Engineer: The target is a RelE/ParE family toxin of a type II toxin-antitoxin system, from Planctomycetia, and the binder is a 66-residue minibinder.
Target sequence: MFEYEWLEPILDKLTRIYVSLDVPSRDRMAGAVEGFNARLASEPLDVGESRVGGYRVAFVSVLMITFHVNLTTRRVRVTDVIRFGR
Starting binder, the first baseline: EDFFFSLLRFVRRVLKEKSSEELEEAADFAESVFFKYRRNGGRVSPEIQEEMKAALKDFFRKLFSA

Co-folded model of the target and the binder:
Amino acid sequence: MFEYEWLEPILDKLTRIYVSLDVPSRDRMAGAVEGFNARLASEPLDVGESRVGGYRVAFVSVLMITFHVNLTTRRVRVTDVIRFGR
Amino acid sequence: EDFFFSLLRFVRRVLKEKSSEELEEAADFAESVFFKYRRNGGRVSPEIQEEMKAALKDFFRKLFSA
């Protein structure tokens, strides 16, 4: 199992994105992010596409999420989130 | 639709599936902001808007702790 964390500025961004969505989209995004976090805890290297330096990018609902996987410490840090979709 | 109802529904759904003292505290905070919103006649003042975001962020923080 991996431990994952969302950095405080990223939680701020997620909060602002959530508030910007209509009700059905809020529910879909929240559910998708819960599933994403579960995958980060179990199989983070199966999530998204690899980038340089141990970073990966995943598309989750209307979000593009960037995260770093540290295999030595077994920790995942979510380092960015942006609204990609409508 | 009203952000407050969306937030409270999300909170209650999560608490059905998992429960912790931290999550219950975050839910109580969200509920207190909801009551302030209702006492304000259903208007979202800048102060209430900031409290709504703080409650949501706090709930995300607690929920996303692994």
Every structure, contact and ranking we discuss is computed; none of it was measured in a laboratory. The first mutant carries L to I at position 7, in the binder's helix 1. How does it fare?

Analyst: It ranks higher than the baseline, so it becomes the new one. Residue 7 itself only grazes the target's Y18 before and after. The changes are next door: binder S6 now packs against target V23 and hydrogen-bonds to target R26, while binder F3 gives up its contacts with Y18 and R26. A slightly different helix 1 placement may be the cause, but that is an inference.

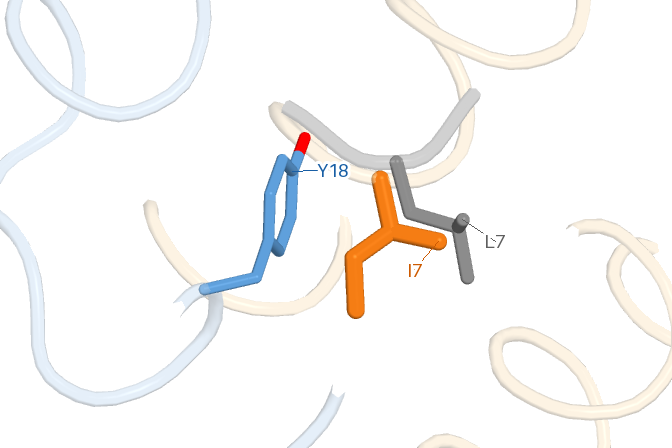
L to I at position 7, with the old side chain in gray, the new one in orange and the target's Y18 in blue. The close-ups each come from a single predicted structure, whose polar contacts are dashed; the text follows the consensus of the predictions, so the two can differ.

Engineer: Two positions along the same helix, what does R to P at position 9 do?

Analyst: That edit is predicted to be damaging, and the baseline stays. R9 forms a salt bridge with the target's D27, and P9 has no lasting contact to replace it. Proline also tends to disrupt a helix, so lost charge pairing and a disturbed helix could both contribute; this mutant can't separate them.

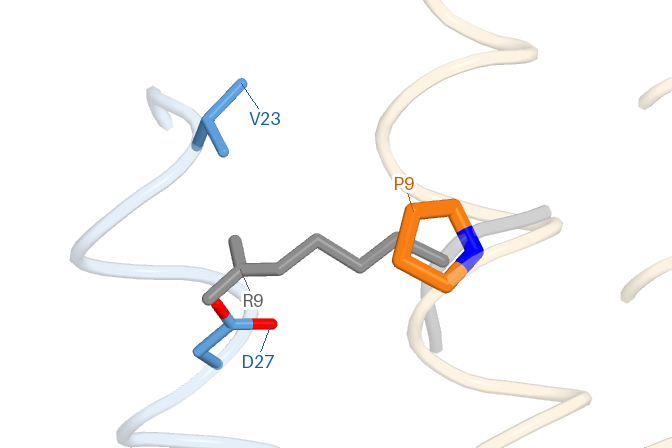
R to P at position 9, with the target's V23 and D27.

Engineer: Now R to H at position 13, still in helix 1. Does the ring serve as well as the arginine?

Analyst: It is inferior by the score, so the baseline is kept. Neither R13 nor H13 holds a steady contact with the target in these models. The one listed change is at binder S6, which no longer packs against target V23. Histidine carries less positive charge than arginine, which may matter near an acidic patch, but the contacts don't settle it.

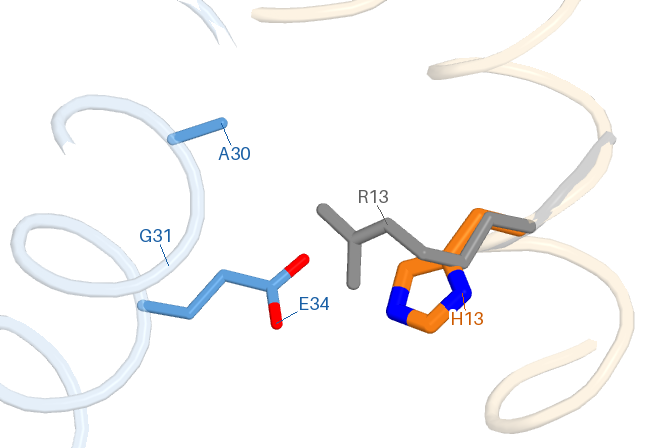
R to H at position 13, with the target's A30, G31 and E34.

Engineer: Over to helix 3. What happens with R to N at position 61?

Analyst: This mutant is expected to hurt binding, and the baseline is unchanged. R61 pairs with the target's E8 and also lies against target L11. The model can't place N61 reliably. Asparagine is shorter and uncharged, so it probably can't do either job.

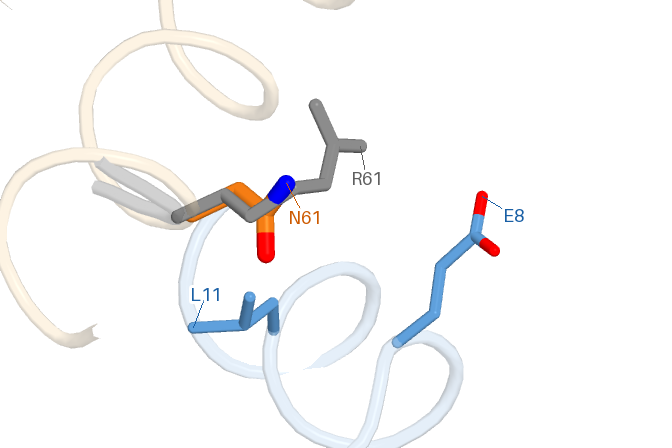
R to N at position 61, with the target's E8 and L11.

Engineer: The next mutant has two edits in helix 2: L to V at position 23 and K to R at position 36. Does that helix matter?

Analyst: The pair ranks lower, and the baseline remains. Neither L23 nor K36 has a lasting contact with the target beforehand, and the mutant's pose is too uncertain to read. The contacts therefore don't explain the drop, and with both edits made together, neither can be blamed.

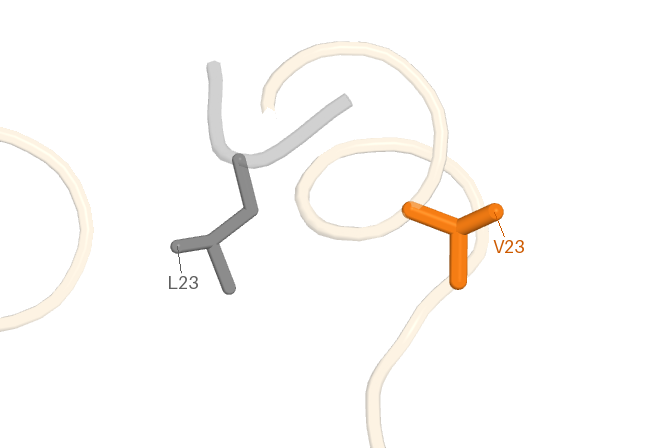
L to V at position 23, with the mutant laid onto the earlier design's pose and no target residue close enough to draw.

Engineer: Back to position 13 in helix 1, this time R to K. Is arginine itself needed there?

Analyst: Apparently not: the edit is predicted to be tolerated, with a score about level with the baseline, which stays as it is. K13, like R13, has no steady partner on the target. Set beside the histidine result, this suggests that a full positive charge is what the position prefers.

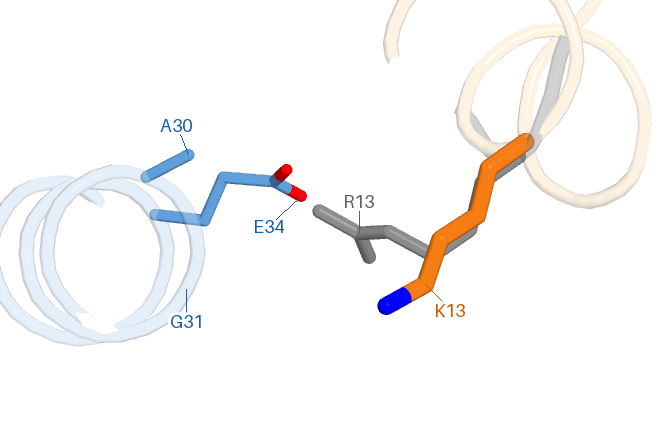
R to K at position 13, with the target's A30, G31 and E34.

Engineer: What about V to L at position 14, one residue further along?

Analyst: It is predicted to destabilize the complex by a large margin, so the baseline holds. V14 merely skims the target's E34, and L14 in the binder has no dependable modelled position. So small a contact can't account for so large a loss. The bulkier side chain may not fit, though the model doesn't show that directly.

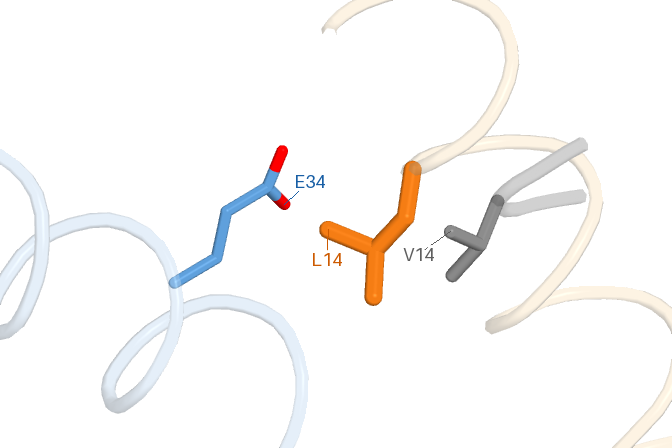
V to L at position 14, with the target's E34.

Engineer: And D to S at position 2, in the loop before helix 1?

Analyst: Little changes: the mutant ranks about even with the baseline, which is retained. D2 lightly touches target V23 and R26, and S2 loses even that. The loss of a negative charge near R26 seems to cost little, perhaps because the original contact was so slight.

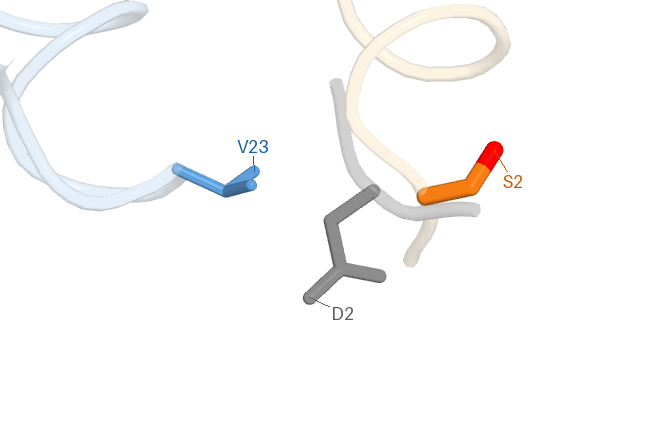
D to S at position 2, with the target's V23.

Engineer: The next mutant combines K to V at position 53, in helix 3, with A to Q at position 66, in the loop at the end of the chain. What does the pair do?

Analyst: Together they are predicted to be advantageous, and this mutant becomes the baseline. K53 only brushes target T15 and V19, whereas V53 packs against target R16. Nearby, binder E50 gains a salt bridge with R16. Binder F60 exchanges target L14 for T15, and the backbone of binder F64 hydrogen-bonds to target Y4. Position 66 has no steady contact either way. Taking a positive charge away from R16's surroundings may help, but the edits weren't tested apart.

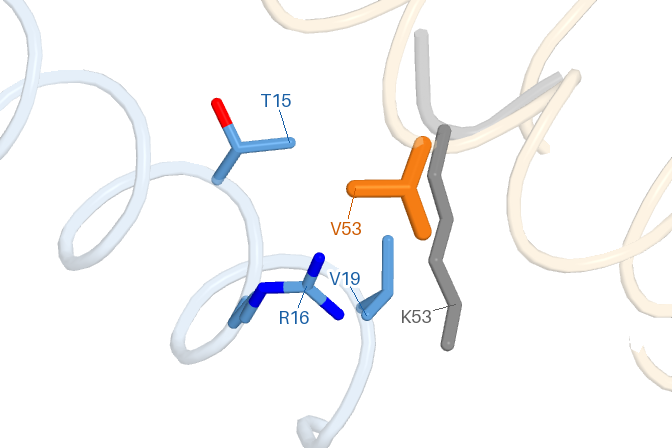
K to V at position 53, with the target's T15, R16 and V19.

Engineer: With that as the baseline, how does L to D at position 56 in helix 3 score?

Analyst: Far lower, and the baseline stands. L56 packs against target T15 and Y18, and D56 can't be placed with confidence. A charged side chain is a poor substitute for a greasy one against Y18's ring, which probably explains much of the loss.

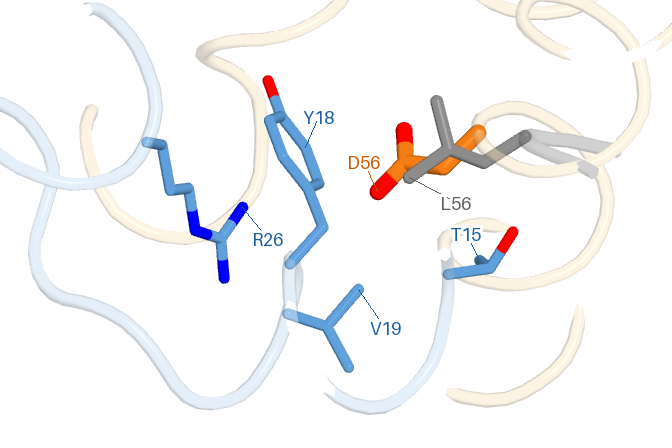
L to D at position 56, with the target's T15, Y18, V19 and R26.

Engineer: Near the end of helix 3, what follows from F to N at position 64?

Analyst: A severe predicted loss, leaving the baseline in place. F64 packs against target W6, L11, L14 and V33, and its backbone hydrogen-bonds to target Y4. The mutant's pose is unreliable. Small, polar asparagine likely can't fill a hydrophobic site built for a large aromatic ring.

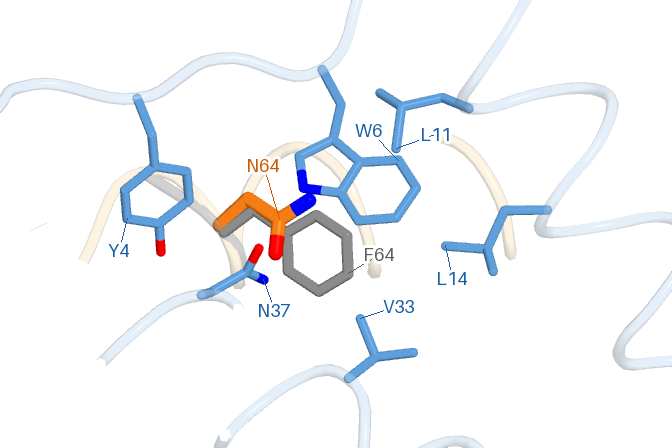
F to N at position 64, laid onto the earlier design's pose, with the target's Y4, W6, L11, L14, V33 and N37.

Engineer: F to I at position 10 in helix 1 keeps the side chain hydrophobic. Is that enough?

Analyst: Not by the score, which is inferior, so the baseline doesn't move. F10 packs against target Y18 and A30; I10 just grazes Y18 and no longer reaches A30. Isoleucine is smaller and lacks the aromatic ring, so it probably covers less of this surface.

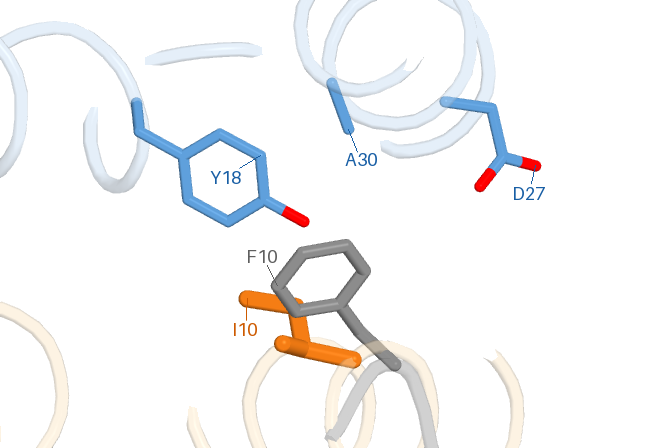
F to I at position 10, with the target's Y18, D27 and A30.

Engineer: What does K to M at position 57 do? It keeps a long side chain but drops the charge.

Analyst: It is predicted to be strongly damaging, and the baseline is kept. K57 forms salt bridges with target E8 and D12 while packing against L11, D12 and T15. M57 has no trustworthy pose. Methionine can offer greasy contact but can't pair with two acids, so the charge looks essential here.

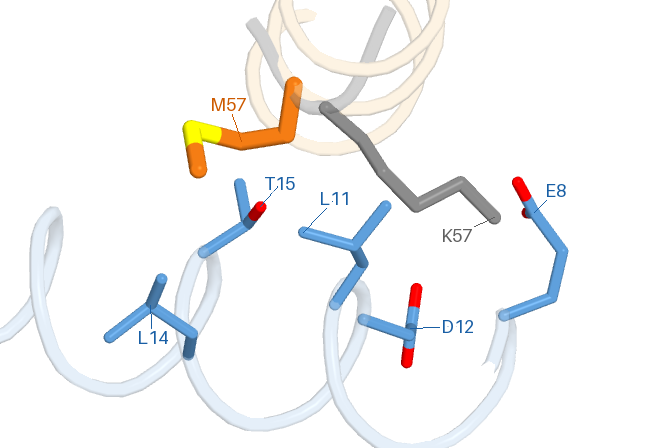
K to M at position 57, laid onto the earlier design's pose, with the target's E8, L11, D12, L14 and T15.

Engineer: S to L at position 6 in helix 1 would add hydrophobic bulk. How does it rank?

Analyst: Much lower, so the baseline survives. S6 hydrogen-bonds to target R26. L6 gives that up and packs against target V23 instead. The added greasy contact evidently doesn't compensate, perhaps because leucine leaves R26 without a polar partner.

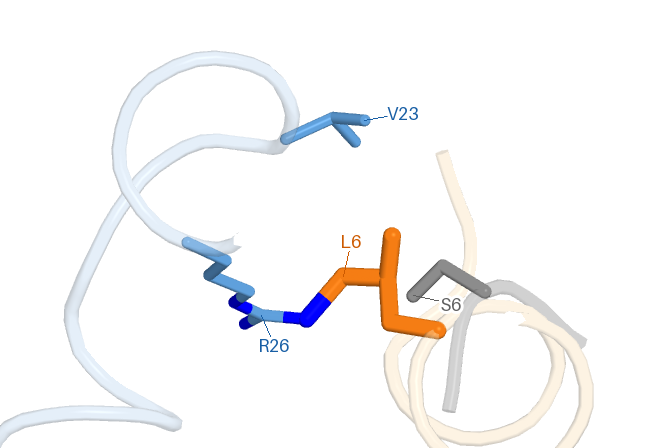
S to L at position 6, with the target's V23 and R26.

Engineer: Next is E to R at position 17, near the end of helix 1, a full reversal of charge. What is the effect?

Analyst: The mutant is superior by the score and becomes the new baseline. E17 has no steady contact, while R17 forms a salt bridge with the target's E34. Binder K18 loses its own salt bridge with E34, so one partner replaces another. Replacing a negative side chain near an acidic residue with a positive one plausibly helps.

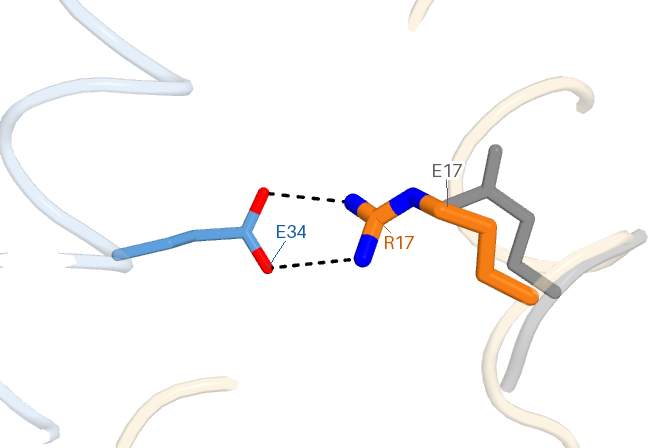
E to R at position 17, with the target's E34.

Engineer: Against that baseline, what does S to N at position 65, at the end of helix 3, do?

Analyst: It is expected to hurt, and the baseline remains. S65 makes no lasting contact, whereas N65 lightly touches target Y4, E5 and W6. More contact doesn't mean a better rank here, and the contacts give no clear reason. The larger polar side chain may simply sit poorly there.

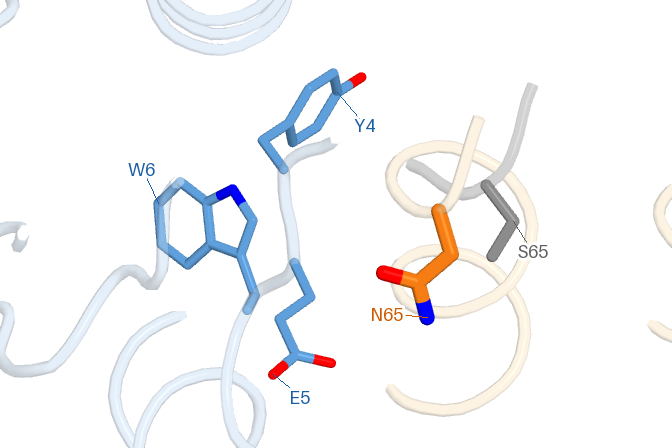
S to N at position 65, with the target's Y4, E5 and W6.

Engineer: And F to Y at position 34, in helix 2?

Analyst: That edit is predicted to stabilize the complex, and the mutant becomes the baseline. Yet neither F34 nor Y34 has a steady contact with the target, and the only listed change is a loss: binder S6 no longer packs against target V23. The contacts don't explain the gain.

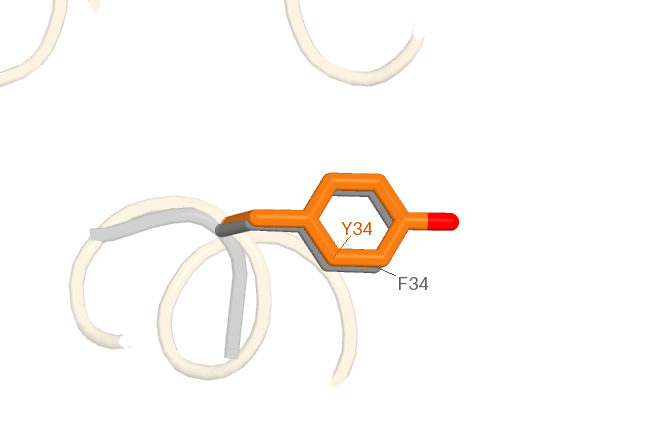
F to Y at position 34, with no target residue close enough to draw.

Engineer: Which design is best overall, then?

Analyst: This last one, which ranks far above the starting binder. It carries I7, R17, Y34, V53 and Q66.
Best design: EDFFFSILRFVRRVLKRKSSEELEEAADFAESVYFKYRRNGGRVSPEIQEEMVAALKDFFRKLFSQ

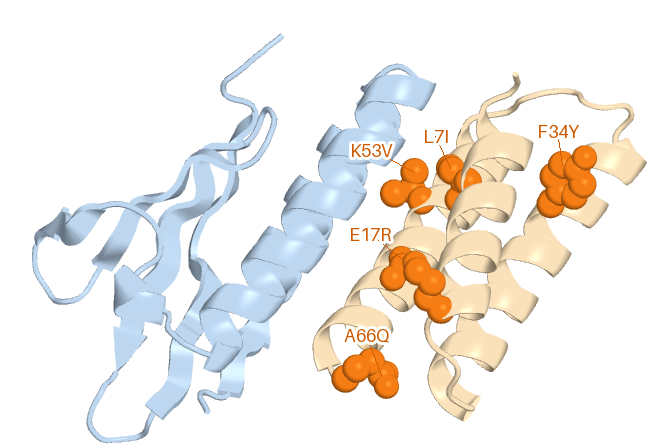
The whole complex, with the target in pale blue, the binder in pale orange and the side chains that differ from the start as orange spheres.

Engineer: What does this target want from a binder?

Analyst: The predictions favor two binder helices, 1 and 3, that combine greasy contacts with well-placed charge. Large hydrophobic side chains suit three tested positions: F10 against target Y18 and A30, L56 against T15 and Y18, and F64 against W6, L11, L14 and V33. Polar replacements at 56 and 64 cost a great deal, and even isoleucine falls short at 10. F3 and F60 also pack in the final model, but were never varied.

Around them, the target's acids call for positive charge. K57 serves D12, R61 serves E8, and R17 serves E34. Position 13 accepts arginine or lysine but not histidine, and in the final model R13 pairs with D27. At position 9, proline is best avoided, though no other substitute was tried. The target's R16 wants the opposite: E50 pairs with it beside V53, but V53's benefit can't be separated from Q66's.

Position 6 favors a small polar residue near R26; leucine is strongly disfavored. Avoid leucine at 14 and asparagine at 65 too, though the reasons are less clear. Finally, I7 and Y34 help without strong contacts of their own, so the list of contacts is a guide to the ranking, not a full account of it.